# Designing a minibinder against a bacterial TfoX/Sxy family protein

A phenylalanine sits on a loop at one side of the binding site on this bacterial TfoX/Sxy family protein. Beside it lie strands that present methionines and positively charged side chains, and a second loop carries another methionine and an arginine.

Target sequence: MTYDERLAGRVRDLLGDQVEAEKRMFGGLAFMVAGRMACCVSGQGLLVKVGRAGFPELVELAHVEPMTMRDTVSDSWVRVGIDALQDERALRLWVDRGLAANPPKPGS

Starting minibinder, 77 residues: HNFSEEFRELFAEMMRALREELRKAPSREEAFEAVERFFNELAERAENQDVAQEVEEFGFVFWDMLQDKLDEEEEDD

Here is the predicted structure of the unmutated complex.
Amino acid sequence: MTYDERLAGRVRDLLGDQVEAEKRMFGGLAFMVAGRMACCVSGQGLLVKVGRAGFPELVELAHVEPMTMRDTVSDSWVRVGIDALQDERALRLWVDRGLAANPPKPGS
Amino acid sequence: HNFSEEFRELFAEMMRALREELRKAPSREEAFEAVERFFNELAERAENQDVAQEVEEFGFVFWDMLQDKLDEEEEDD
Repeated sequence: MTYDERLAGRVRDLLGDQVEAEKRMFGGLAFMVAGRMACCVSGQGLLVKVGRAGFPELVELAHVEPMTMRDTVSDSWVRVGIDALQDERALRLWVDRGLAANPPKPGS
Repeated sequence: HNFSEEFRELFAEMMRALREELRKAPSREEAFEAVERFFNELAERAENQDVAQEVEEFGFVFWDMLQDKLDEEEEDD
């Protein structure tokens, strides 16, 4: 198993009709909304683009880590561990943050 | 995570090849496929599961960055 299927189901339910596609990639599952990745379920966590403005505060939260690879550190994406996502209101908040970072184009 | 010197050299070689492939890509679909192959192959060559997971998950970040760049290029028409 490369991603938590229960978490994926919970995210799918929250997004409802907003989801245009689910893409299996990089061992996880990306939820496509308005042409962009709203969030991704990977391992026992949720990958969320929070944007540069929100990143400094949100990355300090418990069970939240910046996404890094060797010499590259994202300053706009975080990984949220499953322990922070047990409460459905918490999950909704994180999903809403991902949606806000990728707003719909005008006319939607 | 701590990359060995061998893995860092592999990453550098593969990244150089990816950049050339992206420069020559004839379509968005082929560019995204190249990125997917790059991160999947690099993760397969990773020294341990922690490095492999780090590489795989950063694929999502890179994918999103590529989409931003390609969308900006199309707006110049």

All structures here are models, and every effect on binding is an estimate that no experiment has tested.

The binder lays its third helix across the site, with the first two helices reaching the target loops around Phe26 and Met69. Each trial makes substitutions in the binder and is compared with the parent sequence, the best design up to that point.

## Arg8Met and Glu56Lys

What happens when binder Arg8, close to the like-charged target Arg70, becomes methionine and Glu56, against target Phe26, becomes lysine? The predicted effect is neutral, and the parent sequence stays. Both new side chains keep the same partners, so removing the apparent repulsion brings no evident gain in this pairing.

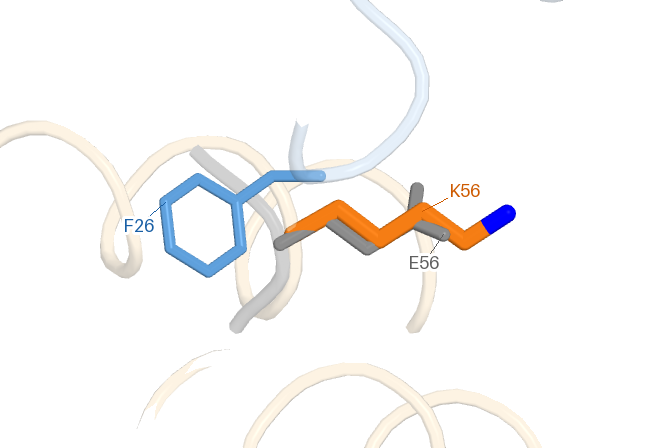
Glu56Lys beside target Phe26, with the old side chain in gray, the new one in orange and target residues in blue. The close-ups each come from a single predicted structure, whose polar contacts are dashed; the text goes by what most predictions agree on, which may be fewer bonds.

## Val55Gln and Asp68Glu

Binder Val55 touches target Met69, and Asp68 forms salt bridges with target Arg36 and Lys49. How do glutamine and glutamate fare in their places? The calculation strongly disfavors the pair and finds no reliable binding arrangement. A polar group beside methionine or an overlong acid could be responsible.

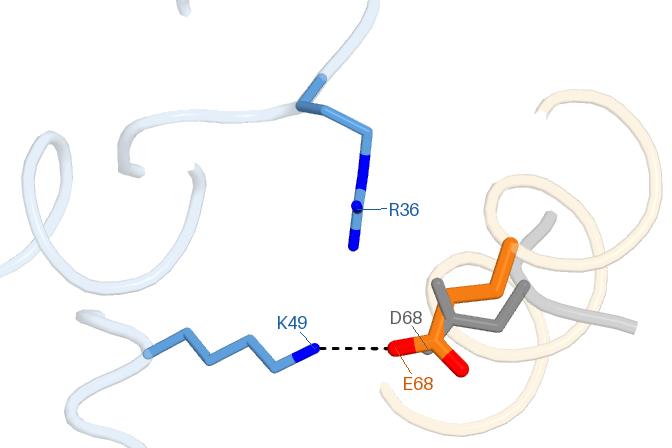
Asp68Glu with target Arg36 and Lys49.

## Phe3Met, Arg8Ala and Phe58Trp

Binder Phe3 lies on target Met69 and Arg70, Arg8 meets that same arginine, and Phe58 covers target Met67, Thr68, Met69 and Thr72. What do methionine, alanine and tryptophan do here? The prediction hardly moves, and none is kept. Trp58 extends to target Val73 and Ser74 and hydrogen-bonds to the Thr68 backbone, while Met3 only grazes the loop. Gains and losses may cancel.

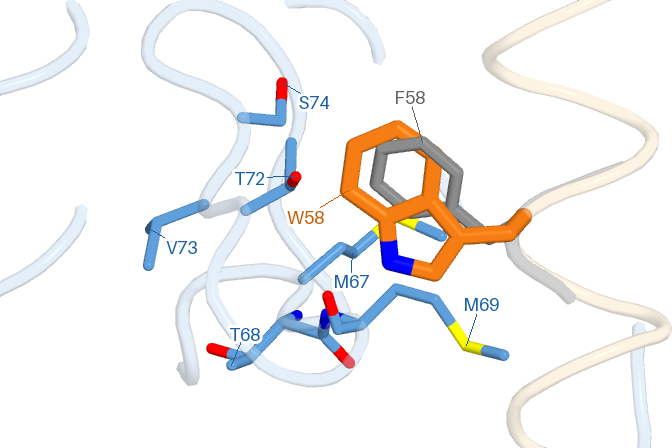
Phe58Trp with target Met67, Thr68, Met69, Thr72, Val73 and Ser74.

## Phe58Glu and Phe60Leu

Can glutamate replace binder Phe58 on the target's Met69 loop while leucine replaces Phe60, which nestles among target Met25, Phe26, Gly28, Ala30, Met37, Cys40 and Leu47? The predicted effect is strongly negative. Glu58 pairs with target Arg70 but abandons the ring's contacts, and Leu60 shifts toward target Met67 and Trp77. A salt bridge probably cannot repay so much lost nonpolar packing.

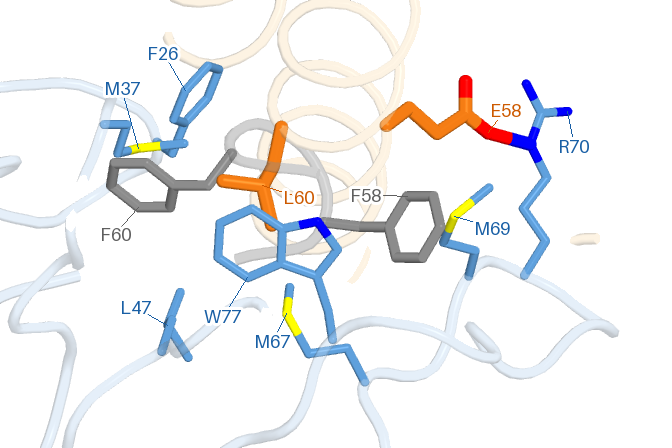
Phe60Leu and Phe58Glu with target Phe26, Met37, Leu47, Met67, Met69, Arg70 and Trp77.

## Val35Arg and Phe39Leu

In the binder's second helix, Val35 brushes target Phe26, and Phe39 touches both Phe26 and Met69. What follows from arginine and leucine there? The variant is heavily disfavored by the calculation, with no dependable placement on the target. A bulky charge and a smaller hydrophobe may disturb packing between the helices.

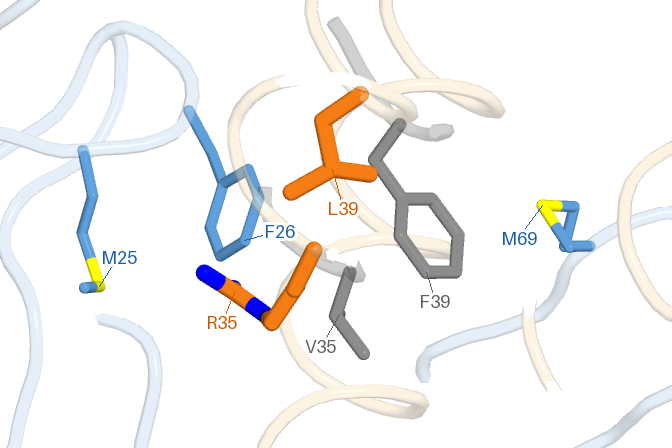
Phe39Leu and Val35Arg near target Met25, Phe26 and Met69.

## Ala12Asp and Glu56Arg

What if binder Ala12, which has no steady target contact, becomes aspartate and Glu56, on target Phe26, becomes arginine? The predicted effect is positive, and both enter the parent sequence. Asp12 forms a salt bridge with target Arg70, Arg56 stays on Phe26, and binder Gln53 gains a hydrogen bond to target Ser42. That bond also appears in the neutral Glu56Lys trial, so the salt bridge or arginine's flat group against the ring is a likelier explanation.

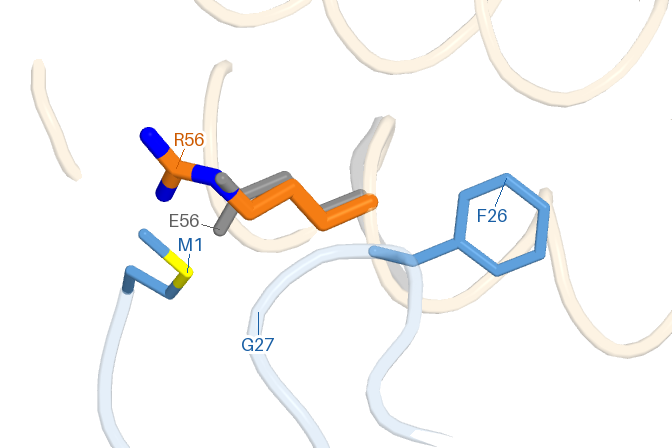
Glu56Arg with target Met1, Phe26 and Gly27.

## Gly59Phe and Glu75Arg

Binder Gly59 lies just within reach of target Phe26, and Glu75 pairs with target Lys105. How does the interface take phenylalanine and arginine? The calculation disfavors them by a wide margin. Phe59 meets target Met25 and Phe26, but binder Phe60 loses Phe26 and Gly28, and the Lys105 salt bridge disappears. The added ring may crowd its neighbor out of place.

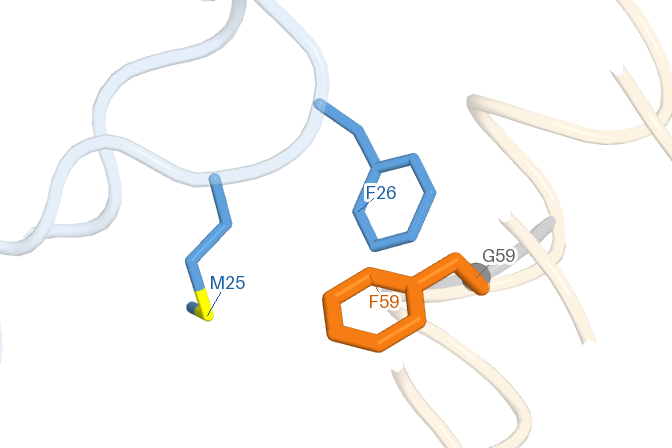
Gly59Phe with target Met25 and Phe26.

## Phe3Ile, Gln67Glu and Asp68Leu

Binder Phe3 touches target Arg70, Gln67 meets target Arg36 and the Gly35 backbone, and Asp68 pairs with target Arg36 and Lys49. What comes of isoleucine, glutamate and leucine? The predicted effect is large and negative, and the binder docks differently. Ile3 and Glu67 have no steady partners, while Leu68 lands on target Ser42. Losing the Asp68 salt bridges plausibly frees this end of the helix.

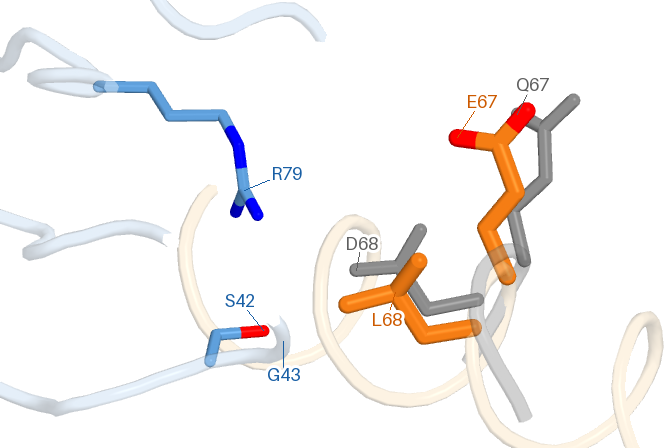
Asp68Leu and Gln67Glu with target Ser42, Gly43 and Arg79.

## Glu54Asp, Asp64Glu and Gln67Arg

Binder Glu54 lies along the target's Met69 loop, Asp64 meets target Arg36, Lys49 and Trp77, and Gln67 also touches Arg36. What happens when the acids trade lengths and the glutamine becomes arginine? The combination is strongly disfavored by the calculation. The binder repositions, pairing Asp54 with target Arg36 and Glu64 with target Arg79, which Arg67 also approaches. Acid length may matter, or the new positive charge may be unwelcome in the original position.

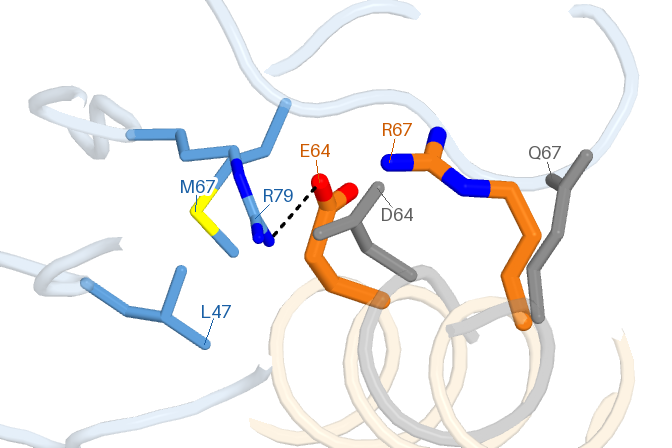
Asp64Glu and Gln67Arg with target Leu47, Met67 and Arg79.

## Arg56Trp and Phe58Ile

How does the binder fare with tryptophan for Arg56, on target Phe26, and isoleucine for Phe58, which spans target Met67 to Thr72? The predicted effect is negative. Trp56 adds target Thr2 and Gly27, but Ile58 keeps only Met69, which binder Phe11 and Phe39 no longer touch. Thinner coverage of that loop probably outweighs the added contact.

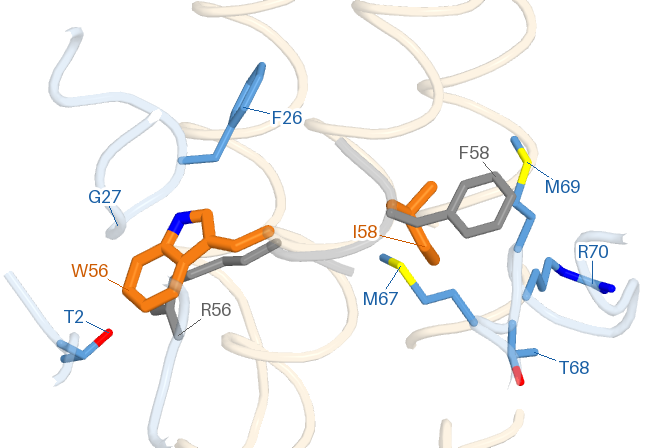
Phe58Ile and Arg56Trp with target Thr2, Phe26, Gly27, Met67, Thr68, Met69 and Arg70.

## Phe39Trp, Asp64Pro and Gln67Met

Binder Phe39 touches target Phe26 and Met69, Asp64 pairs with target Arg36 and Lys49, and Gln67 bonds to the target Gly35 backbone. What do tryptophan, proline and methionine bring? The calculation weighs heavily against them and settles on no convincing complex. Proline is a natural suspect, since it removes the charge and interrupts helical hydrogen bonding.

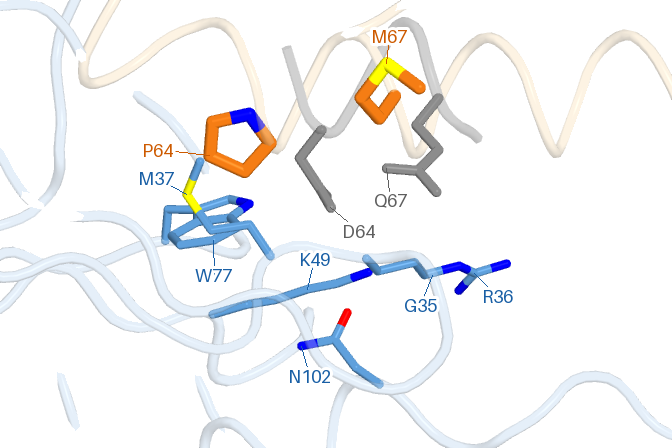
Asp64Pro and Gln67Met with target Gly35, Arg36, Met37, Lys49 and Trp77.

## Phe39Gly and Phe58Pro

What if glycine and proline replace binder Phe39 and Phe58, whose rings both meet target Met69? The predicted effect is severely negative, and no trustworthy docking emerges. Both rings give way to residues that suit helices poorly, so fold and interface may suffer together.

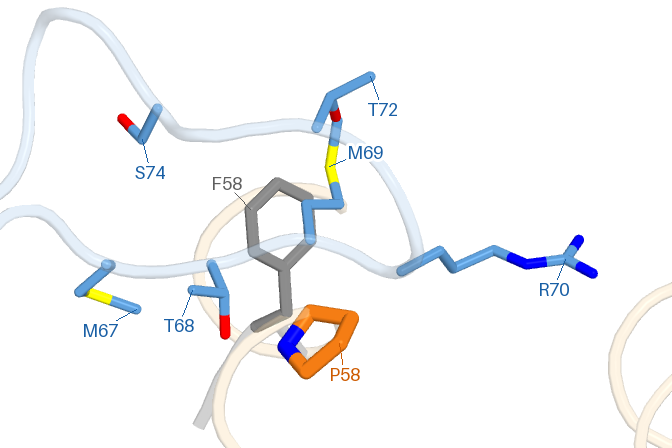
Phe58Pro with target Met67, Thr68, Met69, Arg70, Thr72 and Ser74.

## Glu36Arg and Glu54Gln

Binder Glu36 rests on target Phe26, while Glu54 touches target Thr68 and Met69 and bonds to the Arg70 backbone. Do arginine and glutamine change anything? The calculation has no clear preference, so the parent sequence stands. Both keep their packing, although Gln54 drops the hydrogen bond. Neither negative charge appears essential.

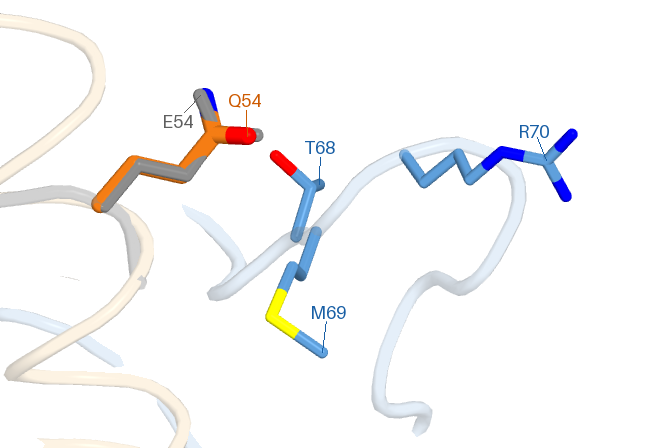
Glu54Gln with target Thr68, Met69 and Arg70.

## Arg8Ala and Glu57Asp

What comes of shortening binder Arg8, near target Arg70, to alanine and Glu57, which meets target Ser42, Leu47 and Arg79, to aspartate? The pair is favored by the calculation and joins the parent sequence. Asp57 preserves the Ser42 hydrogen bond and Arg79 salt bridge, while Ala8 removes a like charge. A less flexible acid may make the same bonds at lower cost. Relief of repulsion could contribute too, although earlier trials replacing Arg8 show no net gain.

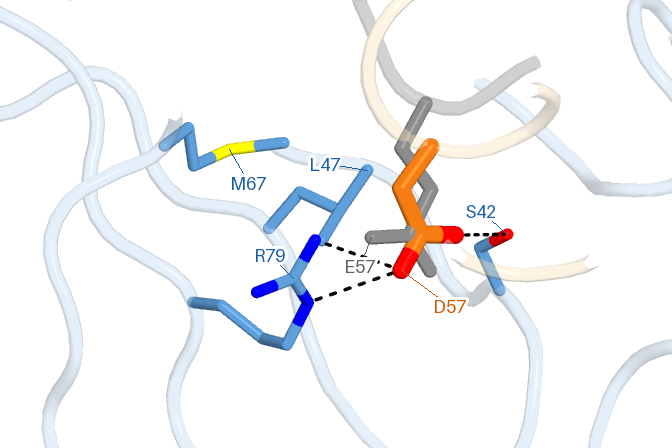
Glu57Asp with target Ser42, Leu47, Met67 and Arg79.

## Phe11Tyr, Phe58Trp and Gln67Ser

Binder Phe11 lies on target Met69 and Arg70, Phe58 covers the same loop, and Gln67 touches target Arg36. How do tyrosine, tryptophan and serine compare? Their predicted effect is positive, and all are carried forward. Tyr11 keeps its partners, Trp58 adds target Ser74, and binder Trp63 gains target Met32. Ser67 leaves Arg36, as does the salt bridge from binder Asp64. Broader packing may explain the gain, but Phe58Trp also belongs to an earlier neutral trial and cannot take sole credit.

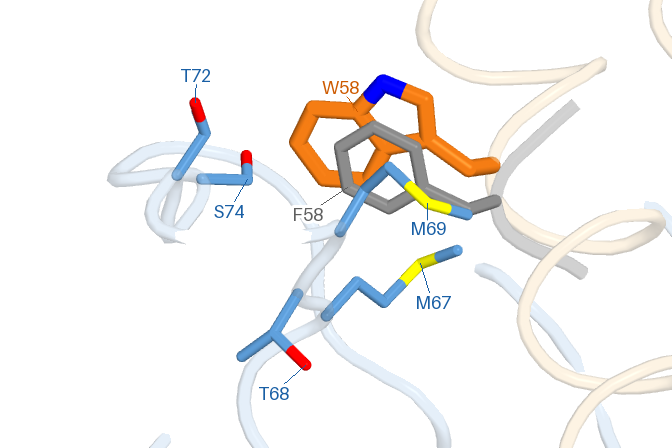
Phe58Trp with target Met67, Thr68, Met69, Thr72 and Ser74.

## Arg28Pro and Phe38Val

Binder Arg28 sits near the like-charged target Lys105, and Phe38 has no steady target partner. What happens with proline and valine? The calculation disfavors the change. Neither new residue holds a target contact, and binder Asp57 loses its packing on target Arg79. The contacts explain little here, and weaker support from the second helix is one possibility.

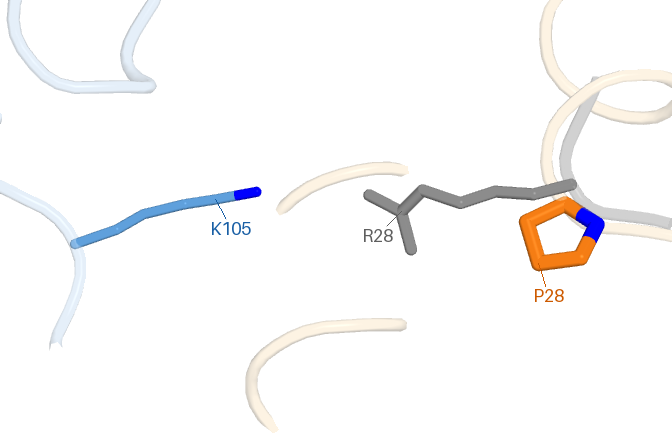
Arg28Pro with target Lys105.

## Glu54Gln, Trp63Tyr and Glu75Ala

Binder Glu54 now only skims target Met69 and Arg79, Trp63 covers target Met25, Phe26, Met32 and Met37, and Glu75 grazes target Pro106. What do glutamine, tyrosine and alanine offer? The predicted effect is negligible, and the parent sequence is retained. Gln54 hydrogen-bonds to target Thr68, Tyr63 gives up Met32, and Ala75 has no steady contact. The changes may offset one another.

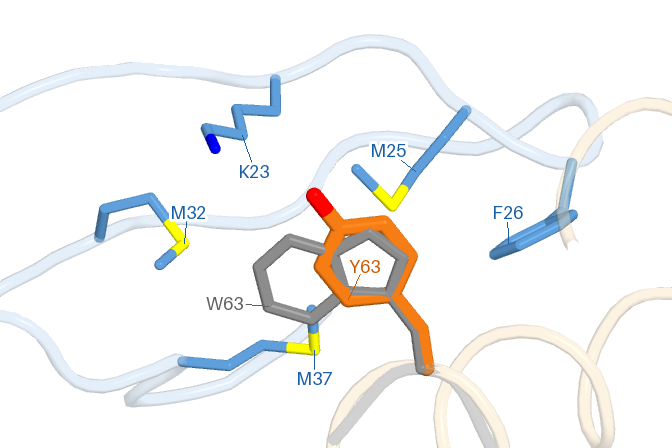
Trp63Tyr with target Lys23, Met25, Phe26, Met32 and Met37.

## Glu54Gln and Trp63Tyr

How do the same substitutions of binder Glu54, near target Met69, and Trp63, beside target Phe26, behave with Glu75 intact? Again the calculation is indifferent, and the parent sequence stays. The target Thr68 bonds and the loss of Met32 recur, suggesting that Glu75 matters little here.

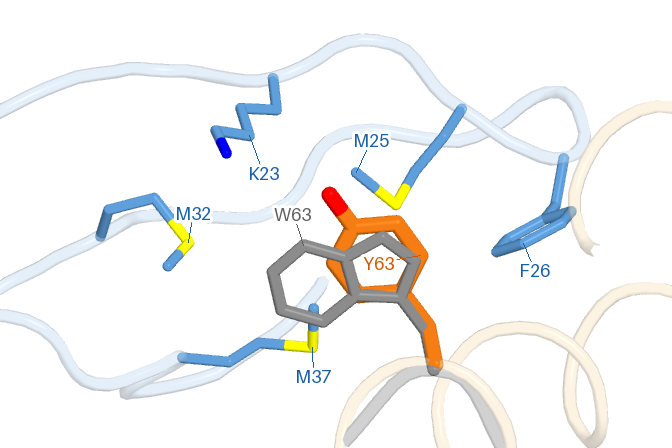
Trp63Tyr, shown with target Lys23, Met25, Phe26, Met32 and Met37.

## The resulting design

The best design carries Arg8Ala, Phe11Tyr, Ala12Asp, Glu56Arg, Glu57Asp, Phe58Trp and Gln67Ser. The calculation favors it strongly over the start and models its interface with confidence.

Final sequence: HNFSEEFAELYDEMMRALREELRKAPSREEAFEAVERFFNELAERAENQDVAQEVRDWGFVFWDMLSDKLDEEEEDD

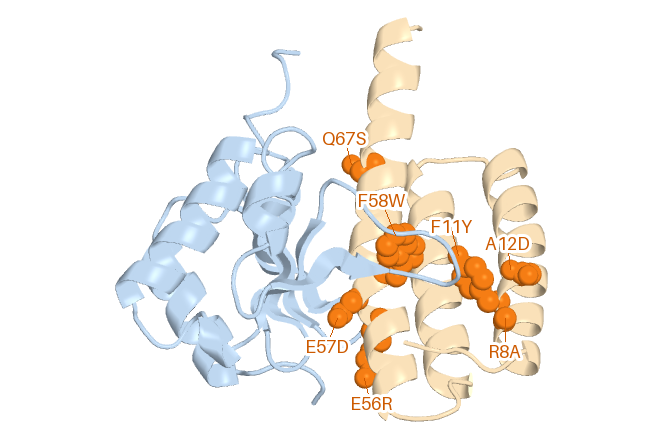
The final complex, with the target in pale blue, the binder in pale orange and side chains that differ from the start as orange spheres.

## What this target wants from a binder

The predictions favor aromatic side chains on the third helix: phenylalanine at binder position 60 between target Phe26 and Leu47, tryptophan or phenylalanine at 58 along the Met69 loop, and tryptophan or tyrosine at 63 over target Met25 and Met37. Binder Tyr11, Phe39, Val55 and Val61 add nonpolar packing, and Arg56 lies against target Phe26.

They also favor short acids facing the target's positive charges, with binder Asp12 at Arg70, Asp57 at Arg79, Asp64 at Lys49, and Asp68 at Arg36 and Lys49. Binder positions 36 and 54 appear more tolerant.

The calculation disfavors variants that remove the rings at binder positions 58 or 60, replace Phe39, add bulk at Gly59, alter Asp64 or Asp68, or put proline in a helix. Each of these changes comes with other substitutions, so its individual cost remains an inference.